User: The target is a bacterial DUF2325 domain-containing protein.

Target sequence: MQISLIGGLDRLQRHYREEAQKLGIELRVYNTAETNLAAKVSHCQAVLLLTGKISHRARREVMKVARAQRIPVSMSHQCGVCAVRDCLNCLQQQGATRS

Starting minibinder: SNFFIGTTVDAFKFDQLLKRTIKDAVKNGASEKDIKILLAIYYFLRGGDEDDPEINRIFKKYYGDKPIGYSDEEIHEMIDKFFKENPEEIKKIQ

Modelled complex:
């Protein structure tokens, strides 16, 4: 399962990837300065927005592509590793039942 | 609490639900406070230009040229509260 994580704390990106790896998730992590997010998020199976650490531009760009391409979205204002782990678990479980 | 955390939504269905809820709230005479909250949630999530002329008129009526005065954390809490109070609506957008 391929998930795009948008925002969060740059120093925690390795930890986010490690939690995803434990769950068998292919995680692509983009900080809020990332350009061309619409193209980079296209064709992922779900998006996780860390709204506590994201620019308004990045959030709007990602929500626009998720709306246009019907990509599932989960949001969290908490950016800690535990919050991300919980969101990834829920996305994986809901992805298994969505089809 | 973070009710919305761990909930996955279809962004298109969420956009459509919010537009319908705003229009219904206005039609049914909901309070100014409630309509302004719904508009704040809608514009927080909206990407790109809004092309619905009725939503544009409603936004102009309640906000005019003023900024939406809520922080991102406040809006996230308002989203959580909306779905906690309206649990049947979450199923419509999953």
């Amino acid at each position: 399962m391929q998930i795009s994580l948008i925002g969060g704390l740059d120093r925690l990106q390795r930890h986010y990837r490690e939690e995803a790896q434990k769950l068998g998730i292919e995680l692509r992590v983009y900080n809020t300065a990332e350009t061309n997010l619409a193209a980079k998020v296209s064709h992922c199976q779900a998006v996780l927005l860390l709204t506590g650490k994201i620019s308004h531009r990045a959030r709007r760009e990602v929500m626009k592509v998720a709306r246009a391409q019907r990509i599932p979205v989960s949001m969290s204002h908490q950016c800690g590793v535990c919050a991300v782990r919980d969101c990834l678990n829920c996305l994986q479980q809901q992805g298994a039942t969505r089809s | 609490s973070n009710f919305f955390i761990g909930t996955t939504v279809d962004a298109f269905k969420f956009d459509q639900l919010l537009k319908r809820t705003i229009k219904d709230a206005v039609k049914n005479g909901a309070s100014e406070k409630d309509i302004k909250i719904l508009l704040a949630i809608y514009y927080f999530l909206r990407g790109g230009d809004e092309d619905d002329p009725e939503i544009n008129r409603i936004f102009k009526k309640y906000y005019g040229d003023k900024p939406i005065g809520y922080s991102d954390e406040e809006i996230h809490e308002m989203i959580d509260k909306f779905f906690k109070e309206n649990p049947e609506e979450i199923k419509k957008i999953q």

Reply: Every structure and binding outcome here is a computed prediction rather than a measurement.

User: The first candidate is A11W, in the binder's first helix, where alanine rests against target A66 and R67. What happens?

Reply: It is predicted to impair binding severely, so the starting design remains the parent. No reliable pose emerges, perhaps because tryptophan cannot fit against the target helix.

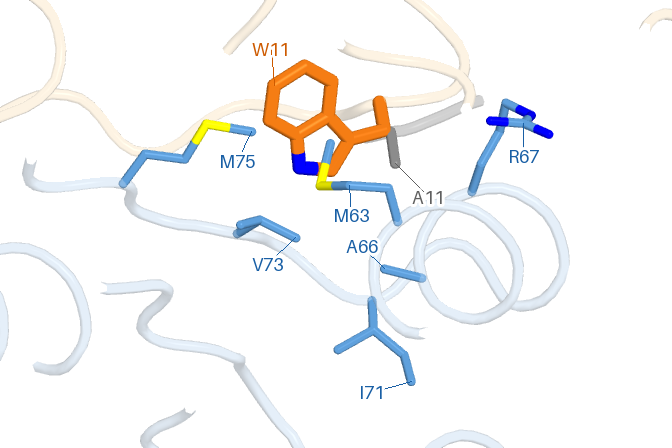
A11W near target M63, A66 and R67, with the old side chain gray, the new one orange and target residues blue. The close-ups each come from a single predicted structure, whose polar contacts are dashed; the discussion ignores those that don't recur across predictions.

User: What about F14L, in the same helix? The phenylalanine only grazes target M75.

Reply: Predicted affinity increases, and this becomes the parent. Leucine just brushes target M63, while binder I5 meets target C87 and binder D72 hydrogen-bonds to target H56. The benefit may be indirect, through how the binder settles.

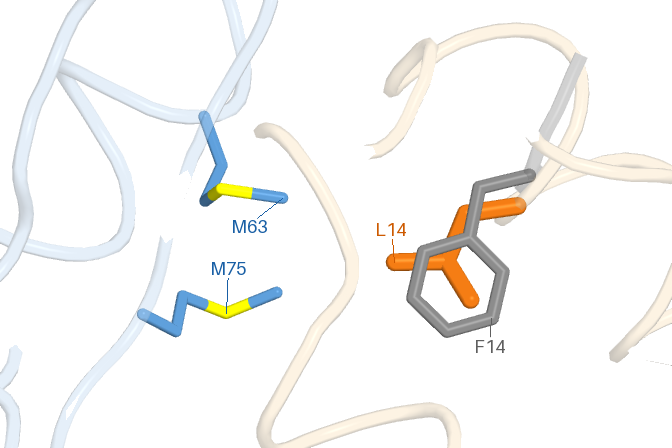
F14L beside target M63 and M75.

User: And A11G, removing the methyl group that lies against target A66 and R67?

Reply: It comes out behind in the prediction. Glycine keeps only faint contact with target R67, probably sacrificing both snug packing and helix stability.

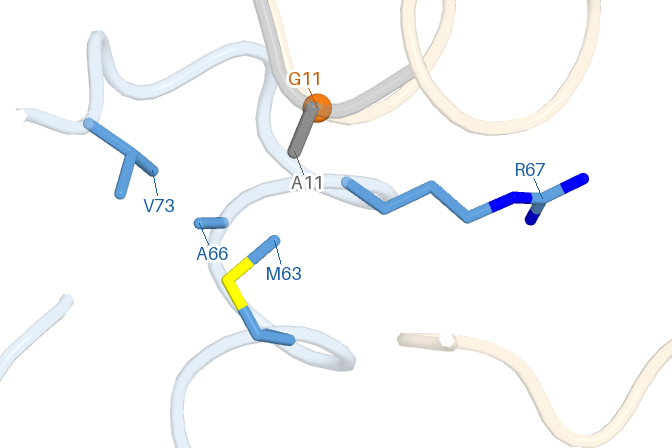
A11G facing target A66 and R67.

User: In the binder's fourth helix, D72 leans on target H56 and hydrogen-bonds to it. How does D72S fare?

Reply: Predicted binding is essentially unchanged, and the parent stays. Serine bonds to the backbone of target T51 instead, apparently an even trade.

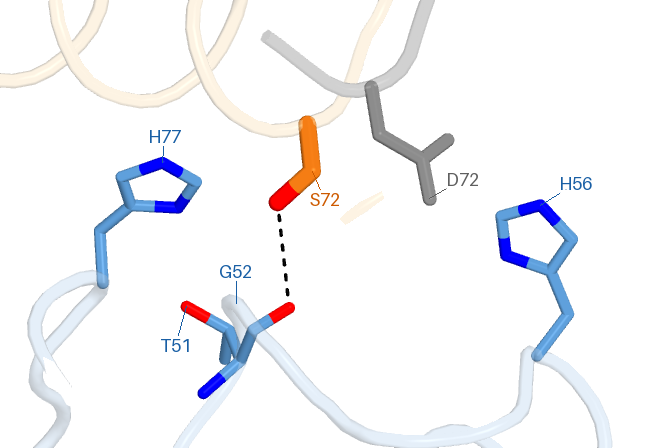
D72S with target T51 and H56.

User: Binder D15, in the first helix, lies against target R67. What does D15Q do?

Reply: It comes out level in the prediction and is not kept. Glutamine adds a hydrogen bond to target R67, possibly offset by losing a negative charge near that arginine.

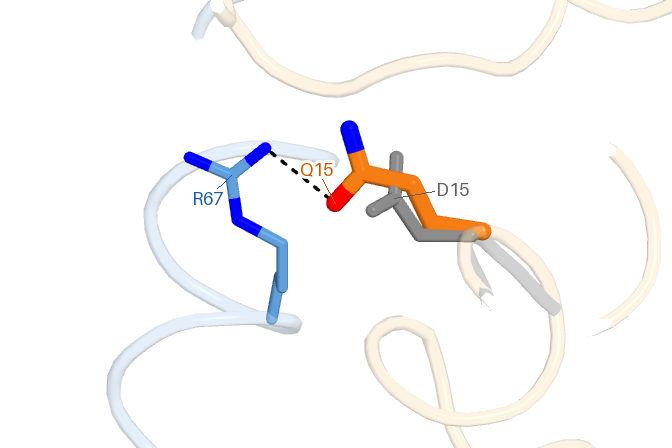
D15Q next to target R67.

User: L45K changes a leucine in the binder's second helix that touches target M75. What follows?

Reply: The mutation is computed to be strongly unfavorable. The binder has no dependable placement, plausibly because burying a charge against methionine is costly.

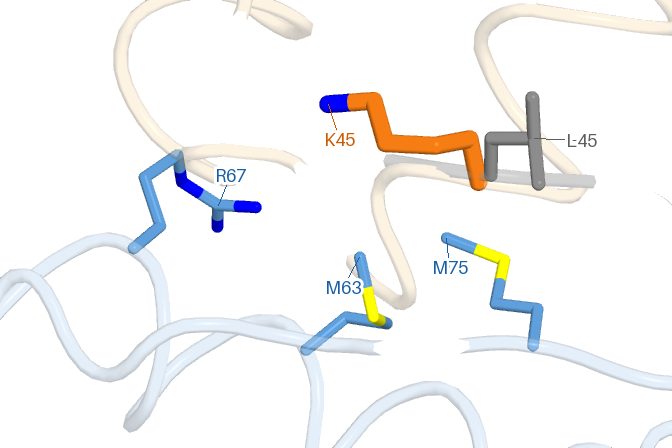
L45K near target M63, R67 and M75.

User: How about T8E with K13T? On the binder's strand, T8 touches target L91 and hydrogen-bonds to Q94 and R98, while binder K13 sits near the similarly charged target R70.

Reply: This candidate is far inferior by the score. The pose shifts, with binder E8 making only a backbone hydrogen bond with target R98, and binder T13 hardly reaching target R70. Disturbed strand contacts may be responsible, but neither mutation is isolated.

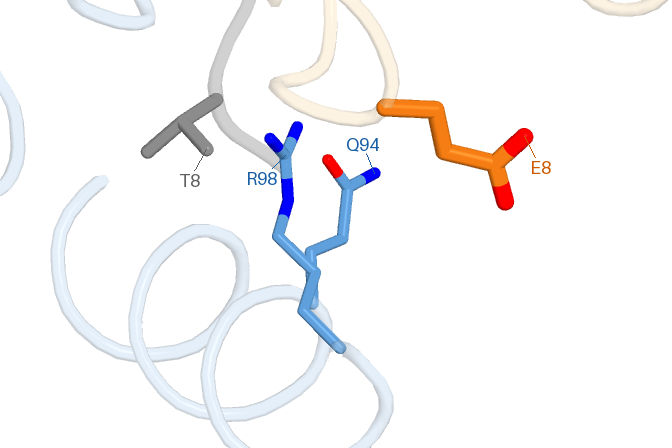
T8E near target Q94 and R98, with the old binder overlaid on the new pose.

User: What if L45F replaces the leucine resting on target M75?

Reply: It is predicted to improve binding and joins F14L in the parent. Phenylalanine spans target M63 and M75, and binder D49 and D72 gain salt bridges to target K64 and R59, respectively. The ring likely fills this nonpolar patch more fully.

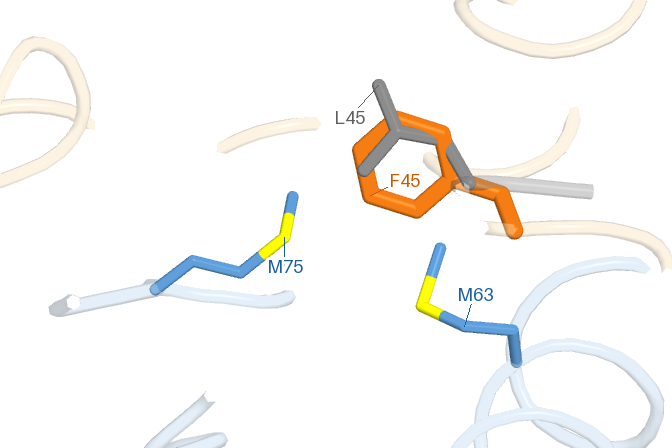
L45F with target M63 and M75.

User: Next is T7L with F12D. Binder T7 skims target V73, S74, C90 and Q94, and binder F12 lies against target R70.

Reply: Predicted affinity decreases, so both are dropped. Binder L7 makes only glancing contacts, and D12 forms a salt bridge with target R67, which binder R46 no longer touches. Losing the aromatic ring against arginine may hurt, though this pair alone cannot show that.

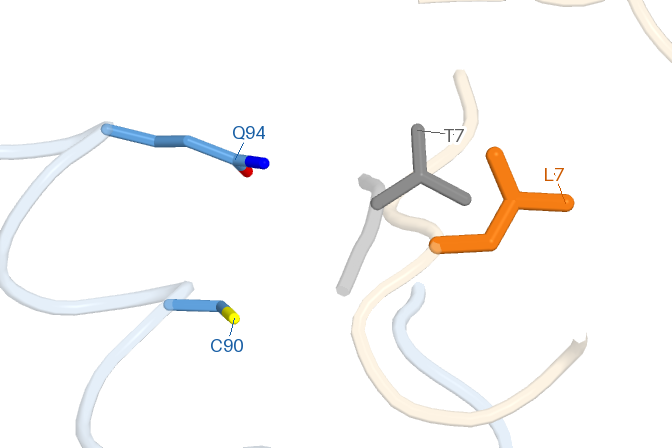
T7L near target C90 and Q94.

User: How does A11Y do, in place of the alanine against target A66 and R67?

Reply: It comes out far behind in the prediction. Tyrosine also reaches target M63, V73 and M75, but binder D72 loses its packing with target H56 and its salt bridge to R59. The bulk seems to lever distant contacts apart.

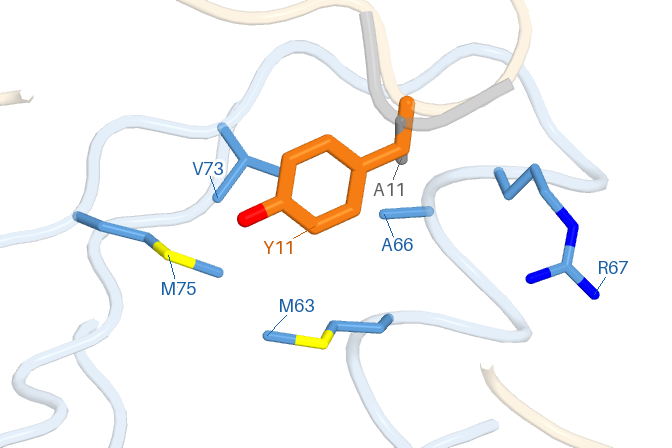
A11Y among target M63, A66, R67, V73 and M75.

User: And T7W with F45W? Binder T7 lightly touches the target strand around S74, while binder F45 covers target M63 and M75.

Reply: The pair is computed to be unfavorable. Binder W7 makes a backbone hydrogen bond with target S74, and binder W45 extends to target T51 and R59, but binder D72 loses its salt bridge to that arginine. Either tryptophan could be too large.

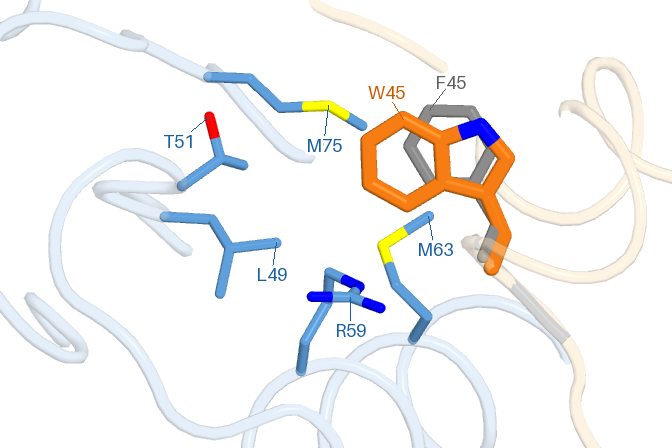
F45W among target T51, R59, M63 and M75.

User: Consider I5N with N56A. Binder I5, in a loop, grazes target M75, and binder N56, in the third helix, has no consistent target contact.

Reply: This candidate is superior by the score, and both mutations enter the parent. Neither new residue gains a contact, but binder F3 settles on target M75, and binder F4 and G6 form backbone hydrogen bonds with target H77 and S74, respectively. The binder's N-terminal segment may align better, though which mutation helps is unclear.

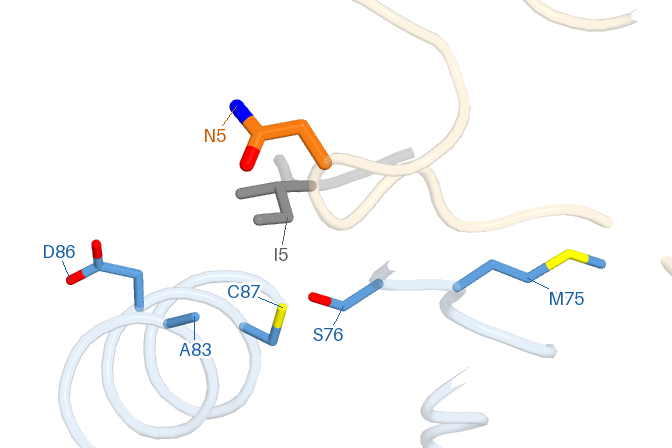
I5N near target M75, S76 and C87.

User: Binder T7 now pairs backbone to backbone with target M75. What does T7L do alone?

Reply: Predicted affinity holds steady, and the parent is retained. Leucine only brushes target V73, S74 and M75. That points to F12D as the likelier problem in the earlier pair, although the parent differs.

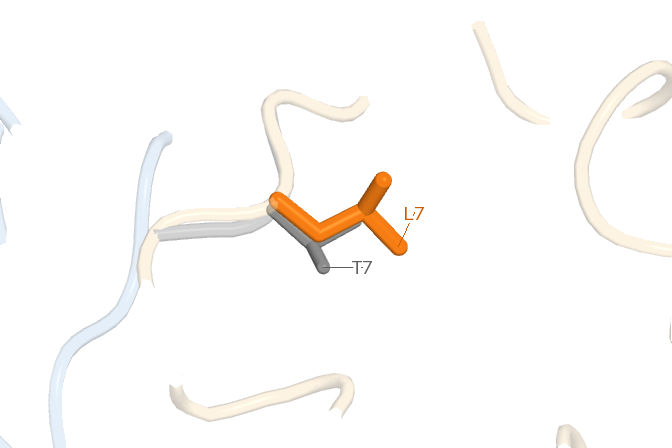
T7L on the binder, with no target residue close enough to draw.

User: What about A11M, putting a flexible chain where alanine meets target A66 and R67?

Reply: It is predicted to impair binding. Methionine adds contact with target M63 and V73, but binder T7 loses its backbone pairing and binder D49 its salt bridge to target R60. Even flexible bulk appears to crowd this site.

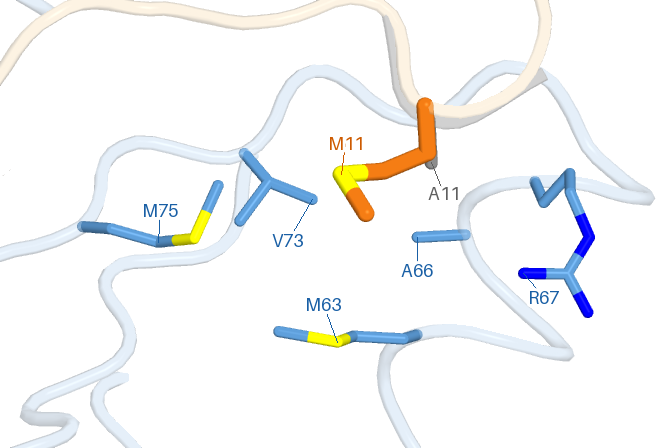
A11M among target M63, A66, R67 and V73.

User: How does D10L with D72E fare? Binder D10, in a loop, forms a salt bridge with target R70, and binder D72 engages target H56 and R59.

Reply: Predicted affinity decreases sharply. With no trustworthy pose, contacts cannot explain it. Losing the charge pair with target R70 is a plausible cause, but the longer glutamate may contribute.

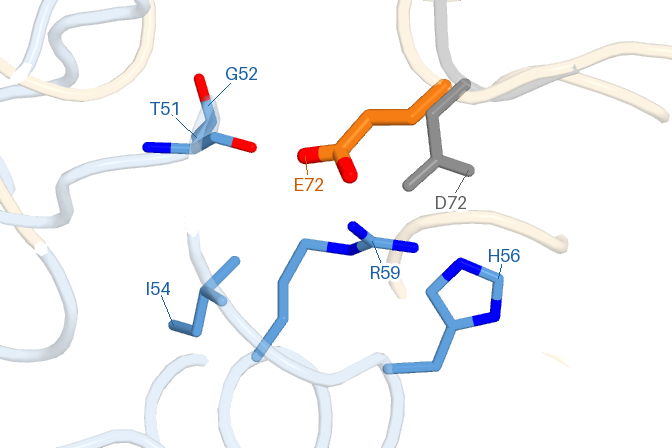
D72E near target H56 and R59, with the variant overlaid on the parent's pose.

User: Binder G47, in a loop, scarcely reaches target R60. What comes of G47Q?

Reply: It is about equal by the score and is not carried forward. Glutamine hydrogen-bonds to target H56 and lies along R60, while binder D49 swaps its salt bridge from target R60 to K64 and R67. Gains and losses may cancel.

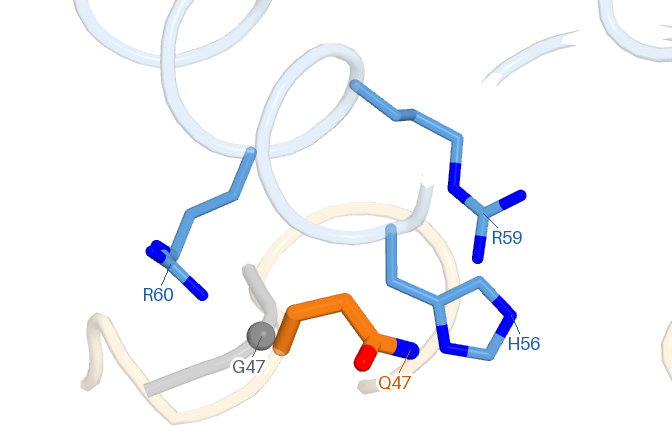
G47Q beside target H56, R59 and R60.

User: And D72N, neutralizing the aspartate that bonds to target H56 and pairs with R59?

Reply: The mutation is computed to be neutral, so the parent stands. Like serine, asparagine bonds to the backbone of target T51, suggesting that the charge here is dispensable.

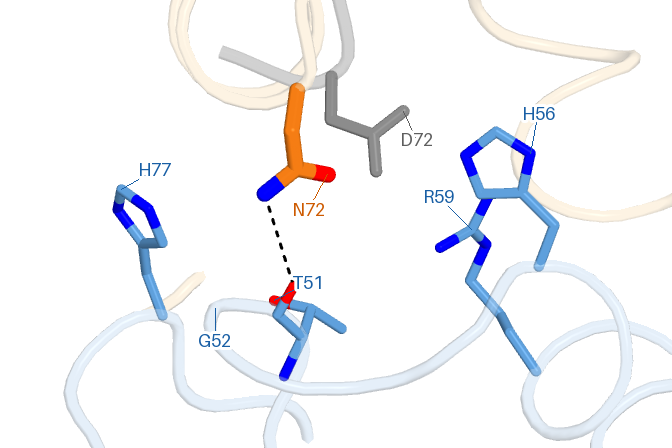
D72N with target T51, H56 and R59.

User: Which design is best overall?

Reply: The one carrying I5N, F14L, L45F and N56A comes out far ahead of the start in the prediction, with a confidently modelled interface.

Its sequence: SNFFNGTTVDAFKLDQLLKRTIKDAVKNGASEKDIKILLAIYYFFRGGDEDDPEIARIFKKYYGDKPIGYSDEEIHEMIDKFFKENPEEIKKIQ

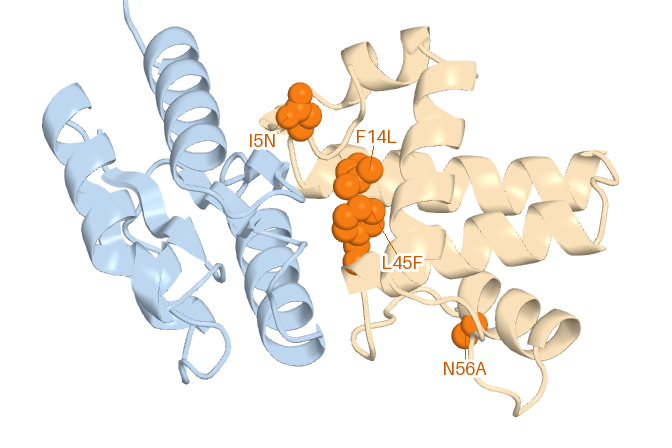
The whole complex, with the target pale blue, the binder pale orange and side chains that differ from the start as orange spheres.

User: What does this target want from a binder?

Reply: The predictions favor backbone pairing between binder residues 4 to 9 and target V73 through H77, with phenylalanine at binder position 45 covering target M63 and M75. They prefer alanine at binder position 11, against target A66 and R67, and leucine over phenylalanine at 14. Binder N5 and A56 are favored as a pair. Binder T8 near target Q94, and an acidic D10 and aromatic F12 near target R70, look worth keeping, though that evidence comes from paired mutations. Binder position 72 accepts aspartate, serine or asparagine.

The predictions disfavor glycine or bulk at binder position 11, and lysine, possibly also tryptophan, at 45. They favor side chains that fit without displacing the rest of the interface over those that simply touch more of the target.